# Side-chain requirements of a minibinder against riboflavin kinase

The target is riboflavin kinase from an unclassified Cenarchaeum, possibly a single domain of it: MATLKIHHLMTLAHLMTLGCQNGFVPVTTLTLGRAVGVSQQAASSHLAELESSGLIQREAKGRGRHIRVTKKGHAEVMRVSSILNNAVQHKPRSATLRGRIVSGVGEGAYYMSLPGYITQFCAKIDLTPFPGTLNVQLDTESARTISGVEDFPSVLIEGFSDGQRTYGWVRCYPIRILPDINCYMIRLERTHHDPCIMEIISDVHLRTRANISDGSQITVSILAES

The starting design is an 88-residue minibinder: MSKEEEIEIARKELKEAFEEAKKKKPSPETFSEVLKSFAKLAIKLNSEDMWKEYQELQREASKEEEFKKIFEKLLSYEENFKKYIEEK

Here is the predicted structure of the unmutated complex.
């Protein structure tokens, strides 16, 4: 009585497809059992349980039974329907970021070109990075938005050892420089990053491809899982 | 496909990528094809010397701001890479 079971919800839902929430409808336990995948006897028992819980009403009219789904029963189906709908709807969460191109430091190209990274970039995201990174100074709102980036999909490039030292991981977040340039924002385990700076890698020279230079404004979309 | 066959395909791809790069105007796509072909061969050979050449190209290219100069640096490395492209 305190908790509805799955067969109760399936029975209520079937009754609603017959229009039982709008009035009394003739229903047989044979057709009900067939529709919800139970025996005729189980269907009869489920109806009795629903009635005792106040989720349906039954009346004998002539030679048959007519069934109505009560407001309480209708509300229960609508509650579960909302839960199921939320579960199957994965809205892509995207964030739009704005910023200006700034100069970066050239030493990053050596670090990112190590065999341990390049092998993984090629295998995991089919990317041979163009030397260096494109650096973007984010506006204040964009910097706040990117502070939650860990909730976005990413590909992990694992840290490794070359026998003399260890190197940290790199996370690659799929992004689009609007309107149509797909590339990656990166975050590094072992670097001090300015929360207002977004570092971007691509297989092409982005400044040339997008016709941008220091001071150019760009808009970037971080894509959620589809 | 054997590892030796994959290496020979990668050698041919790198050789062809450099030849195409010399024929065409500098473009980000052409640069990318050469660099990709180079990386593929470097991965398959796993040669310490070839990786050092790759890293040096990356370091030198990252210091340049003009794409035309970056492209010229790439092409200047063709002679360094001939030993990895040529058989025996």
């Amino acid at each position: 009585m305190a908790t509805l079971k799955i067969h109760h919800l399936m029975t209520l839902a079937h009754l609603m497809t017959l229009g039982c929430q709008n009035g009394f409808v003739p229903v047989t336990t044979l057709t009900l059992g067939r529709a919800v995948g139970v025996s005729q006897q189980a269907a009869s028992s489920h109806l009795a349980e629903l009635e005792s819980s106040g989720l349906i009403q039954r009346e004998a009219k002539g030679r048959g039974r007519h069934i109505r789904v009560t407001k309480k029963g209708h509300a229960e189906v609508m509650r579960v329907s909302s839960i199921l709908n939320n579960a199957v709807q994965h809205k892509p969460r995207s964030a739009t970021l704005r910023g200006r191109i700034v100069s970066g430091v050239g030493e990053g190209a050596y670090y990112m070109s190590l065999p341990g990274y390049i092998t993984q970039f090629c295998a995991k995201i089919d990317l041979t990075p163009f030397p260096g990174t494109l650096n973007v100074q984010l506006d204040t709102e964009s910097a706040r938005t990117i502070s939650g980036v860990e909730d976005f999909p990413s590909v992990l490039i694992e840290g490794f050892s070359d026998g003399q030292r260890t190197y940290g991981w790199v996370r690659c977040y799929p992004i689009r420089i609007l309107p149509d340039i797909n590339c990656y924002m990166i975050r590094l385990e072992r670097t001090h990053h300015d929360p207002c700076i977004m570092e971007i890698i691509s297989d092409v020279h982005l400044r040339t491809r997008a016709n941008i230079s220091d001071g150019s404004q760009i808009t970037v979309s971080i894509l959620a899982e589809s | 496909m054997s590892k030796e066959e994959e290496i020979e395909i990668a050698r041919k791809e790198l050789k062809e990528a450099f030849e195409e790069a010399k024929k065409k105007k500098p473009s980000p796509e052409t640069f990318s094809e050469v660099l990709k072909s180079f990386a593929k061969l470097a991965i398959k050979l796993n040669s310490e010397d070839m990786w050092k050449e790759y890293q040096e190209l990356q370091r030198e290219a990252s210091k340049e701001e003009e794409f035309k100069k970056i492209f010229e640096k790439l092409l200047s490395y063709e002679e360094n890479f001939k030993k990895y492209i040529e058989e025996k």

The site combines helical target residues, including S113, I118, C122 and R209, with loops at T128–P131 and D203–H205. Binder helices 2, 3 and 4 face this surface. Below, residues numbered above 100 belong to the target and all others to the binder. Each candidate derives from the best design so far, termed the parent sequence. All structures, and all verdicts on whether binding rises, falls or holds, are computed rather than measured.

## 1. S32->A/L35->N

In helix 2, S32 hydrogen-bonds to the target's D203 backbone and L35 rests on T128. With both replaced, the modelled interface improves, and this candidate becomes the parent sequence. A32 lies against D203, while N35 retains T128 and hydrogen-bonds to the P129 backbone. An amide plausibly suits this accessible loop backbone, although neither edit is tested alone.

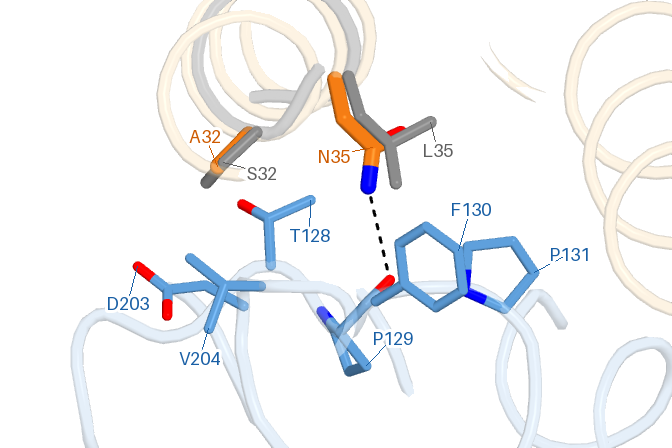
S32->A/L35->N near T128, P129 and D203, with old side chains gray, new ones orange and target residues blue. In every panel, a dashed line is a polar contact in that particular model; only those that persist from model to model count as bonds in the text.

## 2. R59->L/E72->K

R59 in helix 3 touches target Y110; E72 in helix 4 has no stable partner. The modelled interface is essentially unchanged, so the parent sequence stands. L59 meets A109 and S113 instead, apparently an even exchange, and K72 remains unengaged.

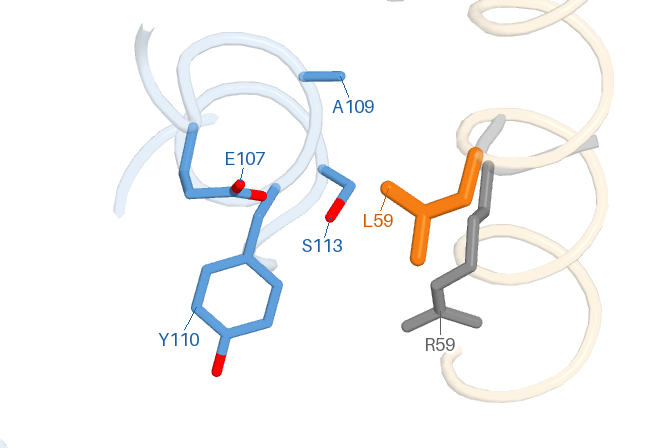
R59->L beside target A109, Y110 and S113.

## 3. A32->Y/N35->H/K36->E/E65->S

A32 and N35 contact the two target loops, K36 forms a salt bridge with D126, and loop residue E65 grazes H205. The modelled interface deteriorates sharply, and no reliable pose emerges. Tyrosine may crowd D203 and glutamate may repel D126, but these effects cannot be separated.

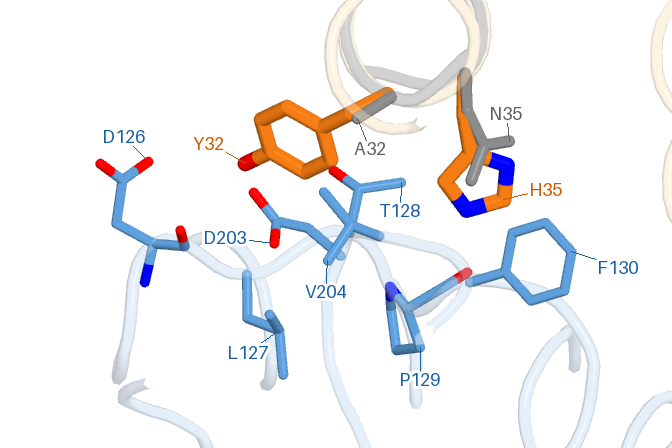
A32->Y/N35->H overlaid on the parent pose, near target T128, P129 and D203.

## 4. K36->H/Q55->Y

K36 pairs with target D126, and Q55 in helix 3 lies against S113. Here the modelled interface deteriorates. H36 trades the salt bridge for a hydrogen bond to T128, which N35 no longer touches, while Y55 spreads over Y110, S113 and L114. Lost positive charge or the bulkier tyrosine could outweigh the added contacts.

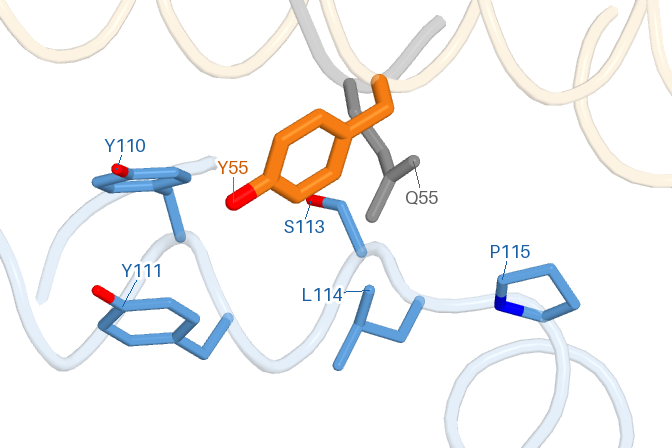
Q55->Y with target Y110, S113 and L114.

## 5. P28->N/E29->W/I43->Q/Y54->T

In helix 2, P28 nestles against V204, T208 and R209, E29 pairs with R209, and I43 meets T119 and C122. Y54 in helix 3 contacts I118. A large deterioration of the modelled interface follows. The binder adopts another pose, with N28 at P115 and D162, W29 at Y110, Q43 at H205 and T54 unengaged. Removing several nonpolar contacts and a salt bridge probably undermines the original orientation.

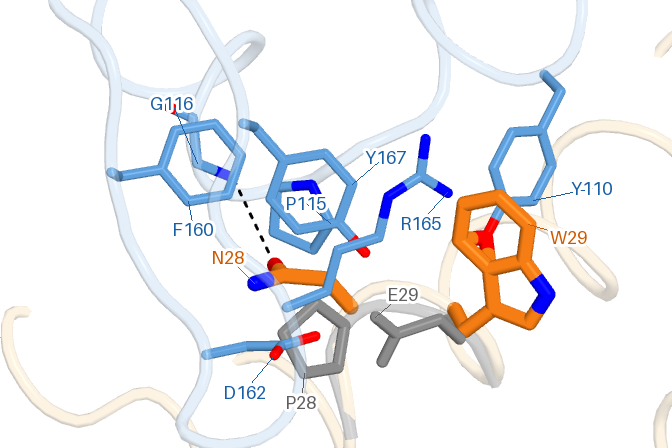
P28->N/E29->W near target Y110, P115 and D162, with the parent overlaid on the candidate's pose.

## 6. Y54->F/Q55->H

These neighbours touch target I118 and S113, respectively. Editing them leaves the modelled interface about level. F54 contacts both residues, suggesting that the tyrosine hydroxyl is dispensable. H55 hydrogen-bonds to the S113 backbone and reaches L114 and P115, without evident benefit.

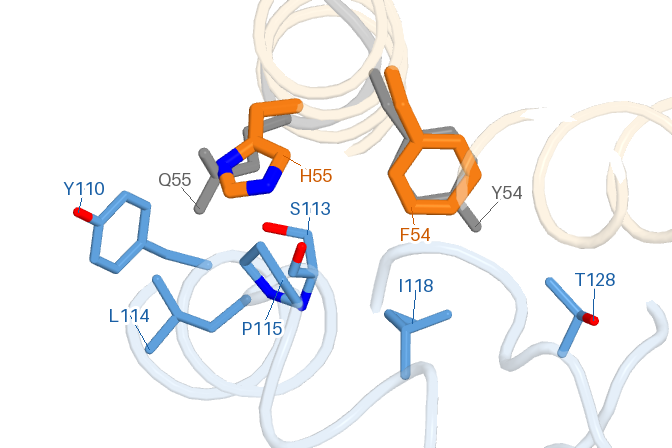
Y54->F/Q55->H alongside target S113, L114, P115 and I118.

## 7. K36->N/Y54->N

Asparagine replaces both the lysine paired with D126 and the ring resting on I118. The modelled interface deteriorates severely, leaving the binder's placement uncertain. A short, neutral amide supplies neither charge nor a broad nonpolar surface, and either loss could be responsible.

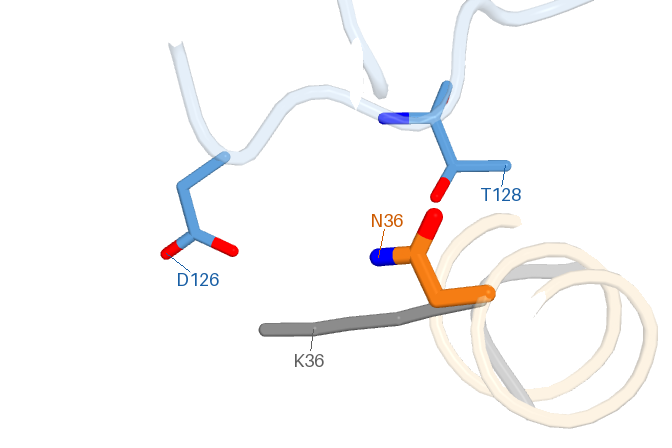
K36->N superposed on the parent pose, beside target D126 and T128.

## 8. I43->V/E65->R

I43 sits against target T119 and C122, while E65 skims H205. There is little net change in the modelled interface. The shorter V43 only brushes I118 and T119. R65 gains a salt bridge to D214 but approaches the positive R207, so gains and losses may cancel.

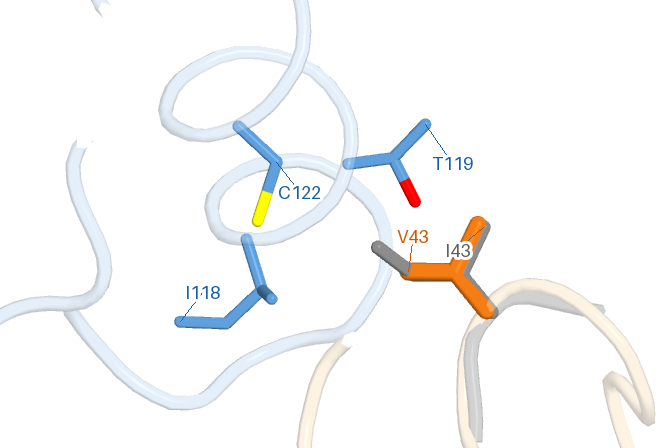
I43->V facing target I118, T119 and C122.

## 9. S37->R/W51->F

S37 in helix 2 lacks a steady partner, whereas W51 in helix 3 covers P115 and I118. The modelled interface holds steady. R37 stays free, F51 retains only P115, and Y54 also loses I118. A smaller ring seems sufficient at position 51.

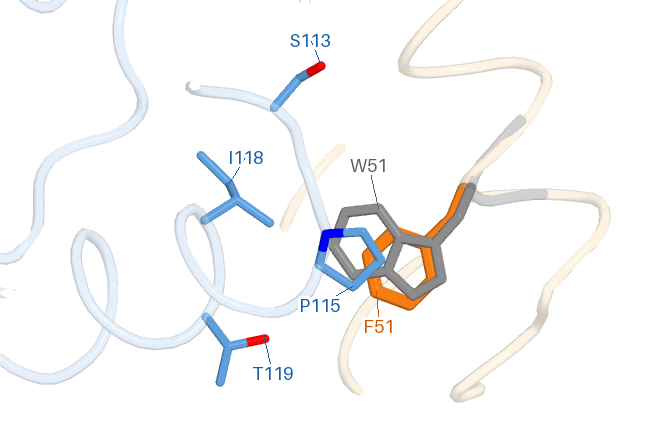
W51->F next to target P115 and I118.

## 10. L45->K/Q58->N/R59->L/E60->K

In helix 3, Q58 contacts S113 and P131, and R59 contacts Y110; L45 and E60 make no lasting target contact. This combination causes the modelled interface to deteriorate. N58 keeps both partners, but L59 and the lysines have none. Elsewhere, P28 shifts from V204 and T208 to F130 and H205, and A32 leaves D203. That rearrangement may explain the loss, although the responsible edit is unclear.

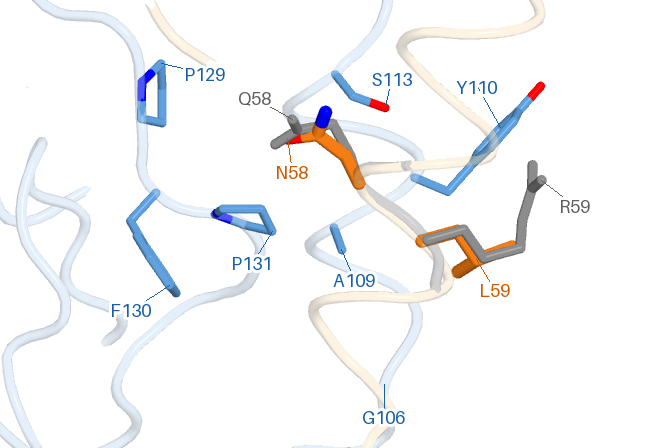
Q58->N/R59->L among target Y110, S113 and P131.

## 11. Y54->F/Q55->H/R59->L/S62->A

These helix 3 residues touch target I118, S113, Y110 and P131, respectively. The modelled interface neither improves nor deteriorates appreciably. F54 adds S113, H55 hydrogen-bonds to that serine, L59 meets A109 and Y110, and A62 grazes A109 and P131. This face appears to accept several comparable arrangements.

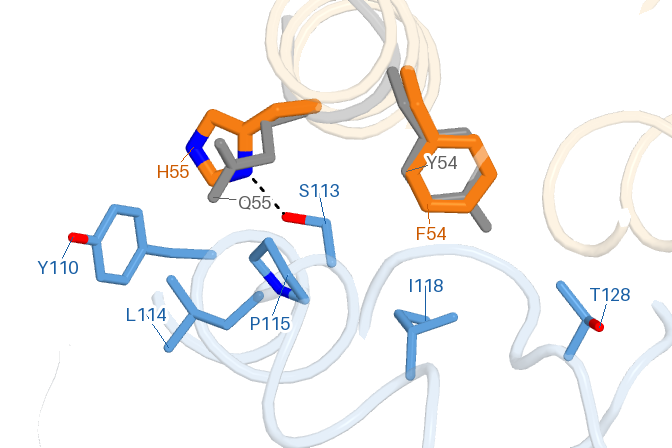
Y54->F/Q55->H near target Y110, S113 and I118.

## 12. K36->R/E65->D

Both edits conserve charge, at the salt bridge to D126 and the glancing contact with H205. The modelled interface remains comparable. R36 only skims T128, and D65 has no steady partner. The salt bridge itself therefore seems dispensable, although positive charge at position 36 may still matter.

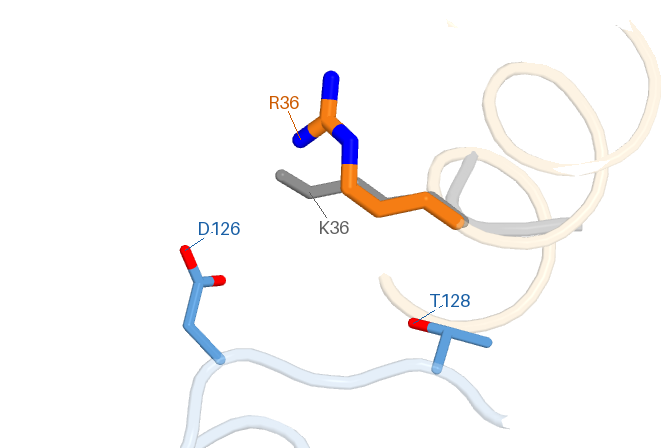
K36->R with target D126 and T128.

## 13. P28->R/F31->I/N35->S/F67->I

P28 adjoins V204, T208 and R209, F31 covers F130 and P131, and N35 bonds to P129. F67 in helix 4 lies on H205 and T208. The modelled interface deteriorates greatly, with no dependable docking arrangement. Arginine near R209 may be repelled, and isoleucines may fail to fill the space left by the rings.

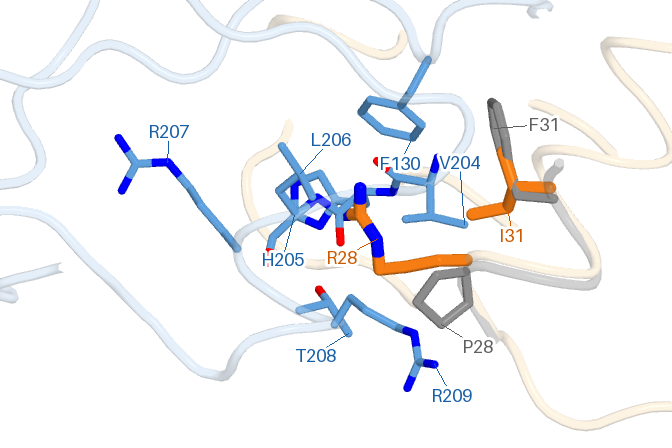
P28->R/F31->I overlaid on the parent pose, near target F130, V204, T208 and R209.

## 14. A39->F/I43->M/Q55->V/F67->L

A39 in helix 2 lightly touches I118 and T128. I43 meets T119 and C122, Q55 meets S113, and F67 meets H205 and T208. Deterioration of the modelled interface is severe, and the binder cannot be placed reliably. Crowding by F39 or removal of the F67 ring is a plausible but unproven cause.

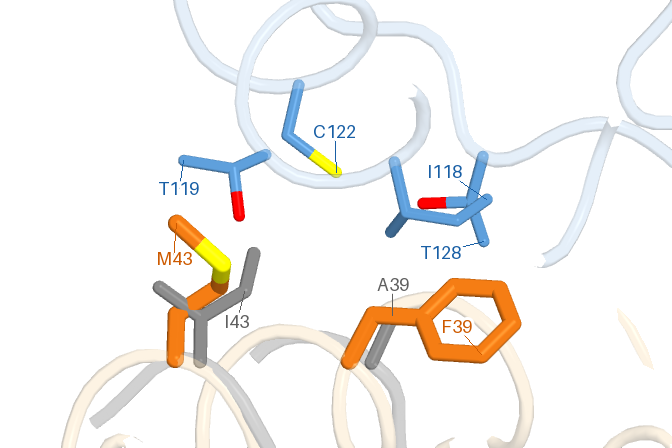
A39->F/I43->M superposed on the parent pose, beside target I118, T119, C122 and T128.

## 15. N35->L/Y54->F/Q58->N/R59->L

N35 bonds to the P129 backbone, Y54 touches I118, Q58 spans S113 and P131, and R59 touches Y110. The modelled interface is largely unaffected. L35 keeps T128 without the hydrogen bond, F54 adds S113, N58 retains its partners, and L59 disengages. The bond to P129 thus appears inessential here, and Q58->N/R59->L alone is unlikely to explain candidate 10.

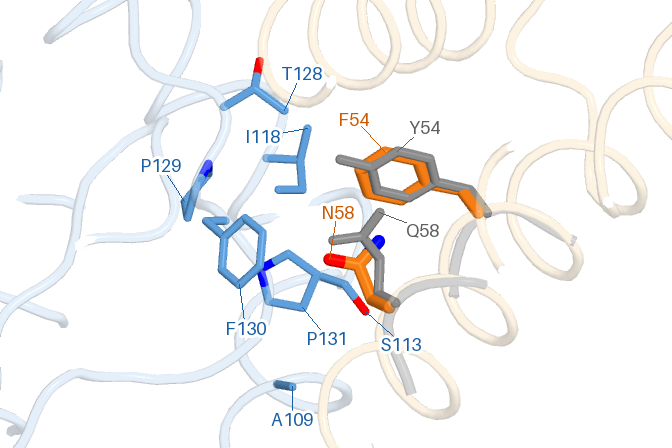
Y54->F/Q58->N among target S113, I118 and P131.

## 16. K36->R/R59->L/A61->V/S62->A

K36 pairs with D126 and R59 touches Y110, while A61 and S62 in helix 3 both rest on P131. The modelled interface improves, making this the new parent sequence. V61 reaches F130 as well as P131, L59 meets A109, and R36 and A62 make only glancing contacts. Elsewhere, A39 settles on T128, Q55 hydrogen-bonds to S113, and I70 gains H205, while Y54 leaves I118.

The edits at 36, 59 and 62 have each appeared in neutral candidates. This points to valine, whose added methyl groups suit the nonpolar rings of F130 and P131, although a combined effect remains possible.

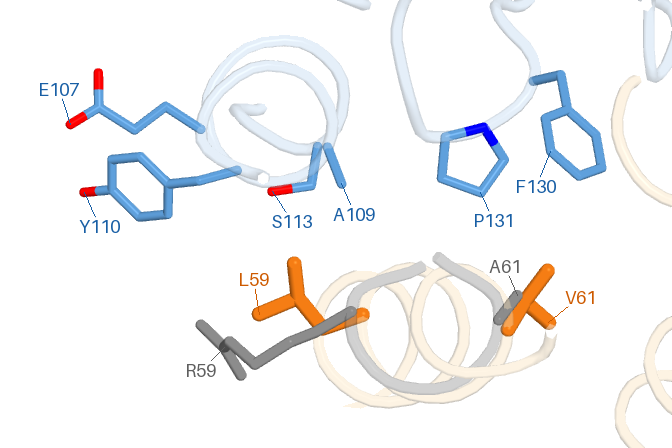
R59->L/A61->V beside target A109, Y110, F130 and P131.

## 17. N35->L/V61->A

N35, which contacts T128 and P129, and V61, which spans F130 and P131, revert to their starting identities. Relative to the new parent sequence, the modelled interface deteriorates. L35 lacks the backbone bond, A61 reaches only P131, and A32 and A39 lose D203 and T128, respectively. Since L35 is tolerated in candidate 15, losing valine is the likelier cause, though it is not isolated.

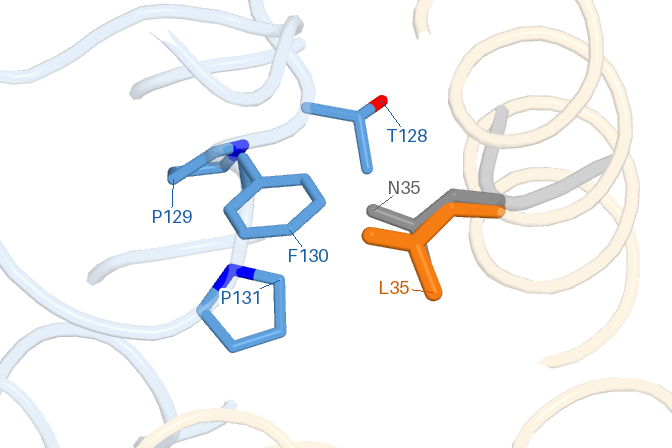
N35->L alongside target T128, P129, F130 and P131.

## The resulting design

Candidate 16 is the best overall, carrying S32->A/L35->N/K36->R/R59->L/A61->V/S62->A. Its modelled interface is confidently predicted and greatly improved over the start.

Final sequence: MSKEEEIEIARKELKEAFEEAKKKKPSPETFAEVNRSFAKLAIKLNSEDMWKEYQELQLEVAKEEEFKKIFEKLLSYEENFKKYIEEK

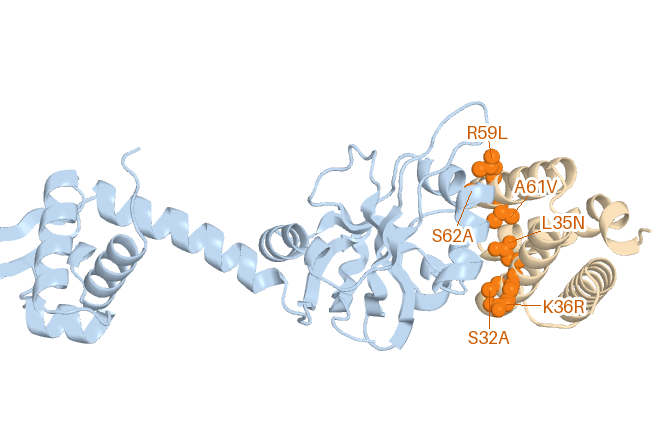
The final complex, with the target pale blue, the binder pale orange and side chains that differ from the start as orange spheres.

## What the target wants from a binder

The predictions favor nonpolar coverage of target F130 and P131, supplied by binder F31, V61 and I70, with valine apparently preferable to alanine at 61. Alanine at 32 and asparagine at 35 are favored as a pair, meeting D203 and the P129 backbone. Around target V204–R209, the best model retains a compact P28, an acidic E29 and an aromatic F67, although these are edited only in combinations.

The target surface from A109 to C122 appears more permissive. Phenylalanine is tolerated at binder positions 51 and 54, valine at 43, histidine at 55 and leucine at 59. Position 36 accepts lysine or arginine, and extra contacts alone do not guarantee better predicted binding.

The predictions disfavor combinations that put bulky rings at 32 or 39, remove the positive charge at 36, place a small polar residue at 54, or replace P28 or the rings at 31 and 67.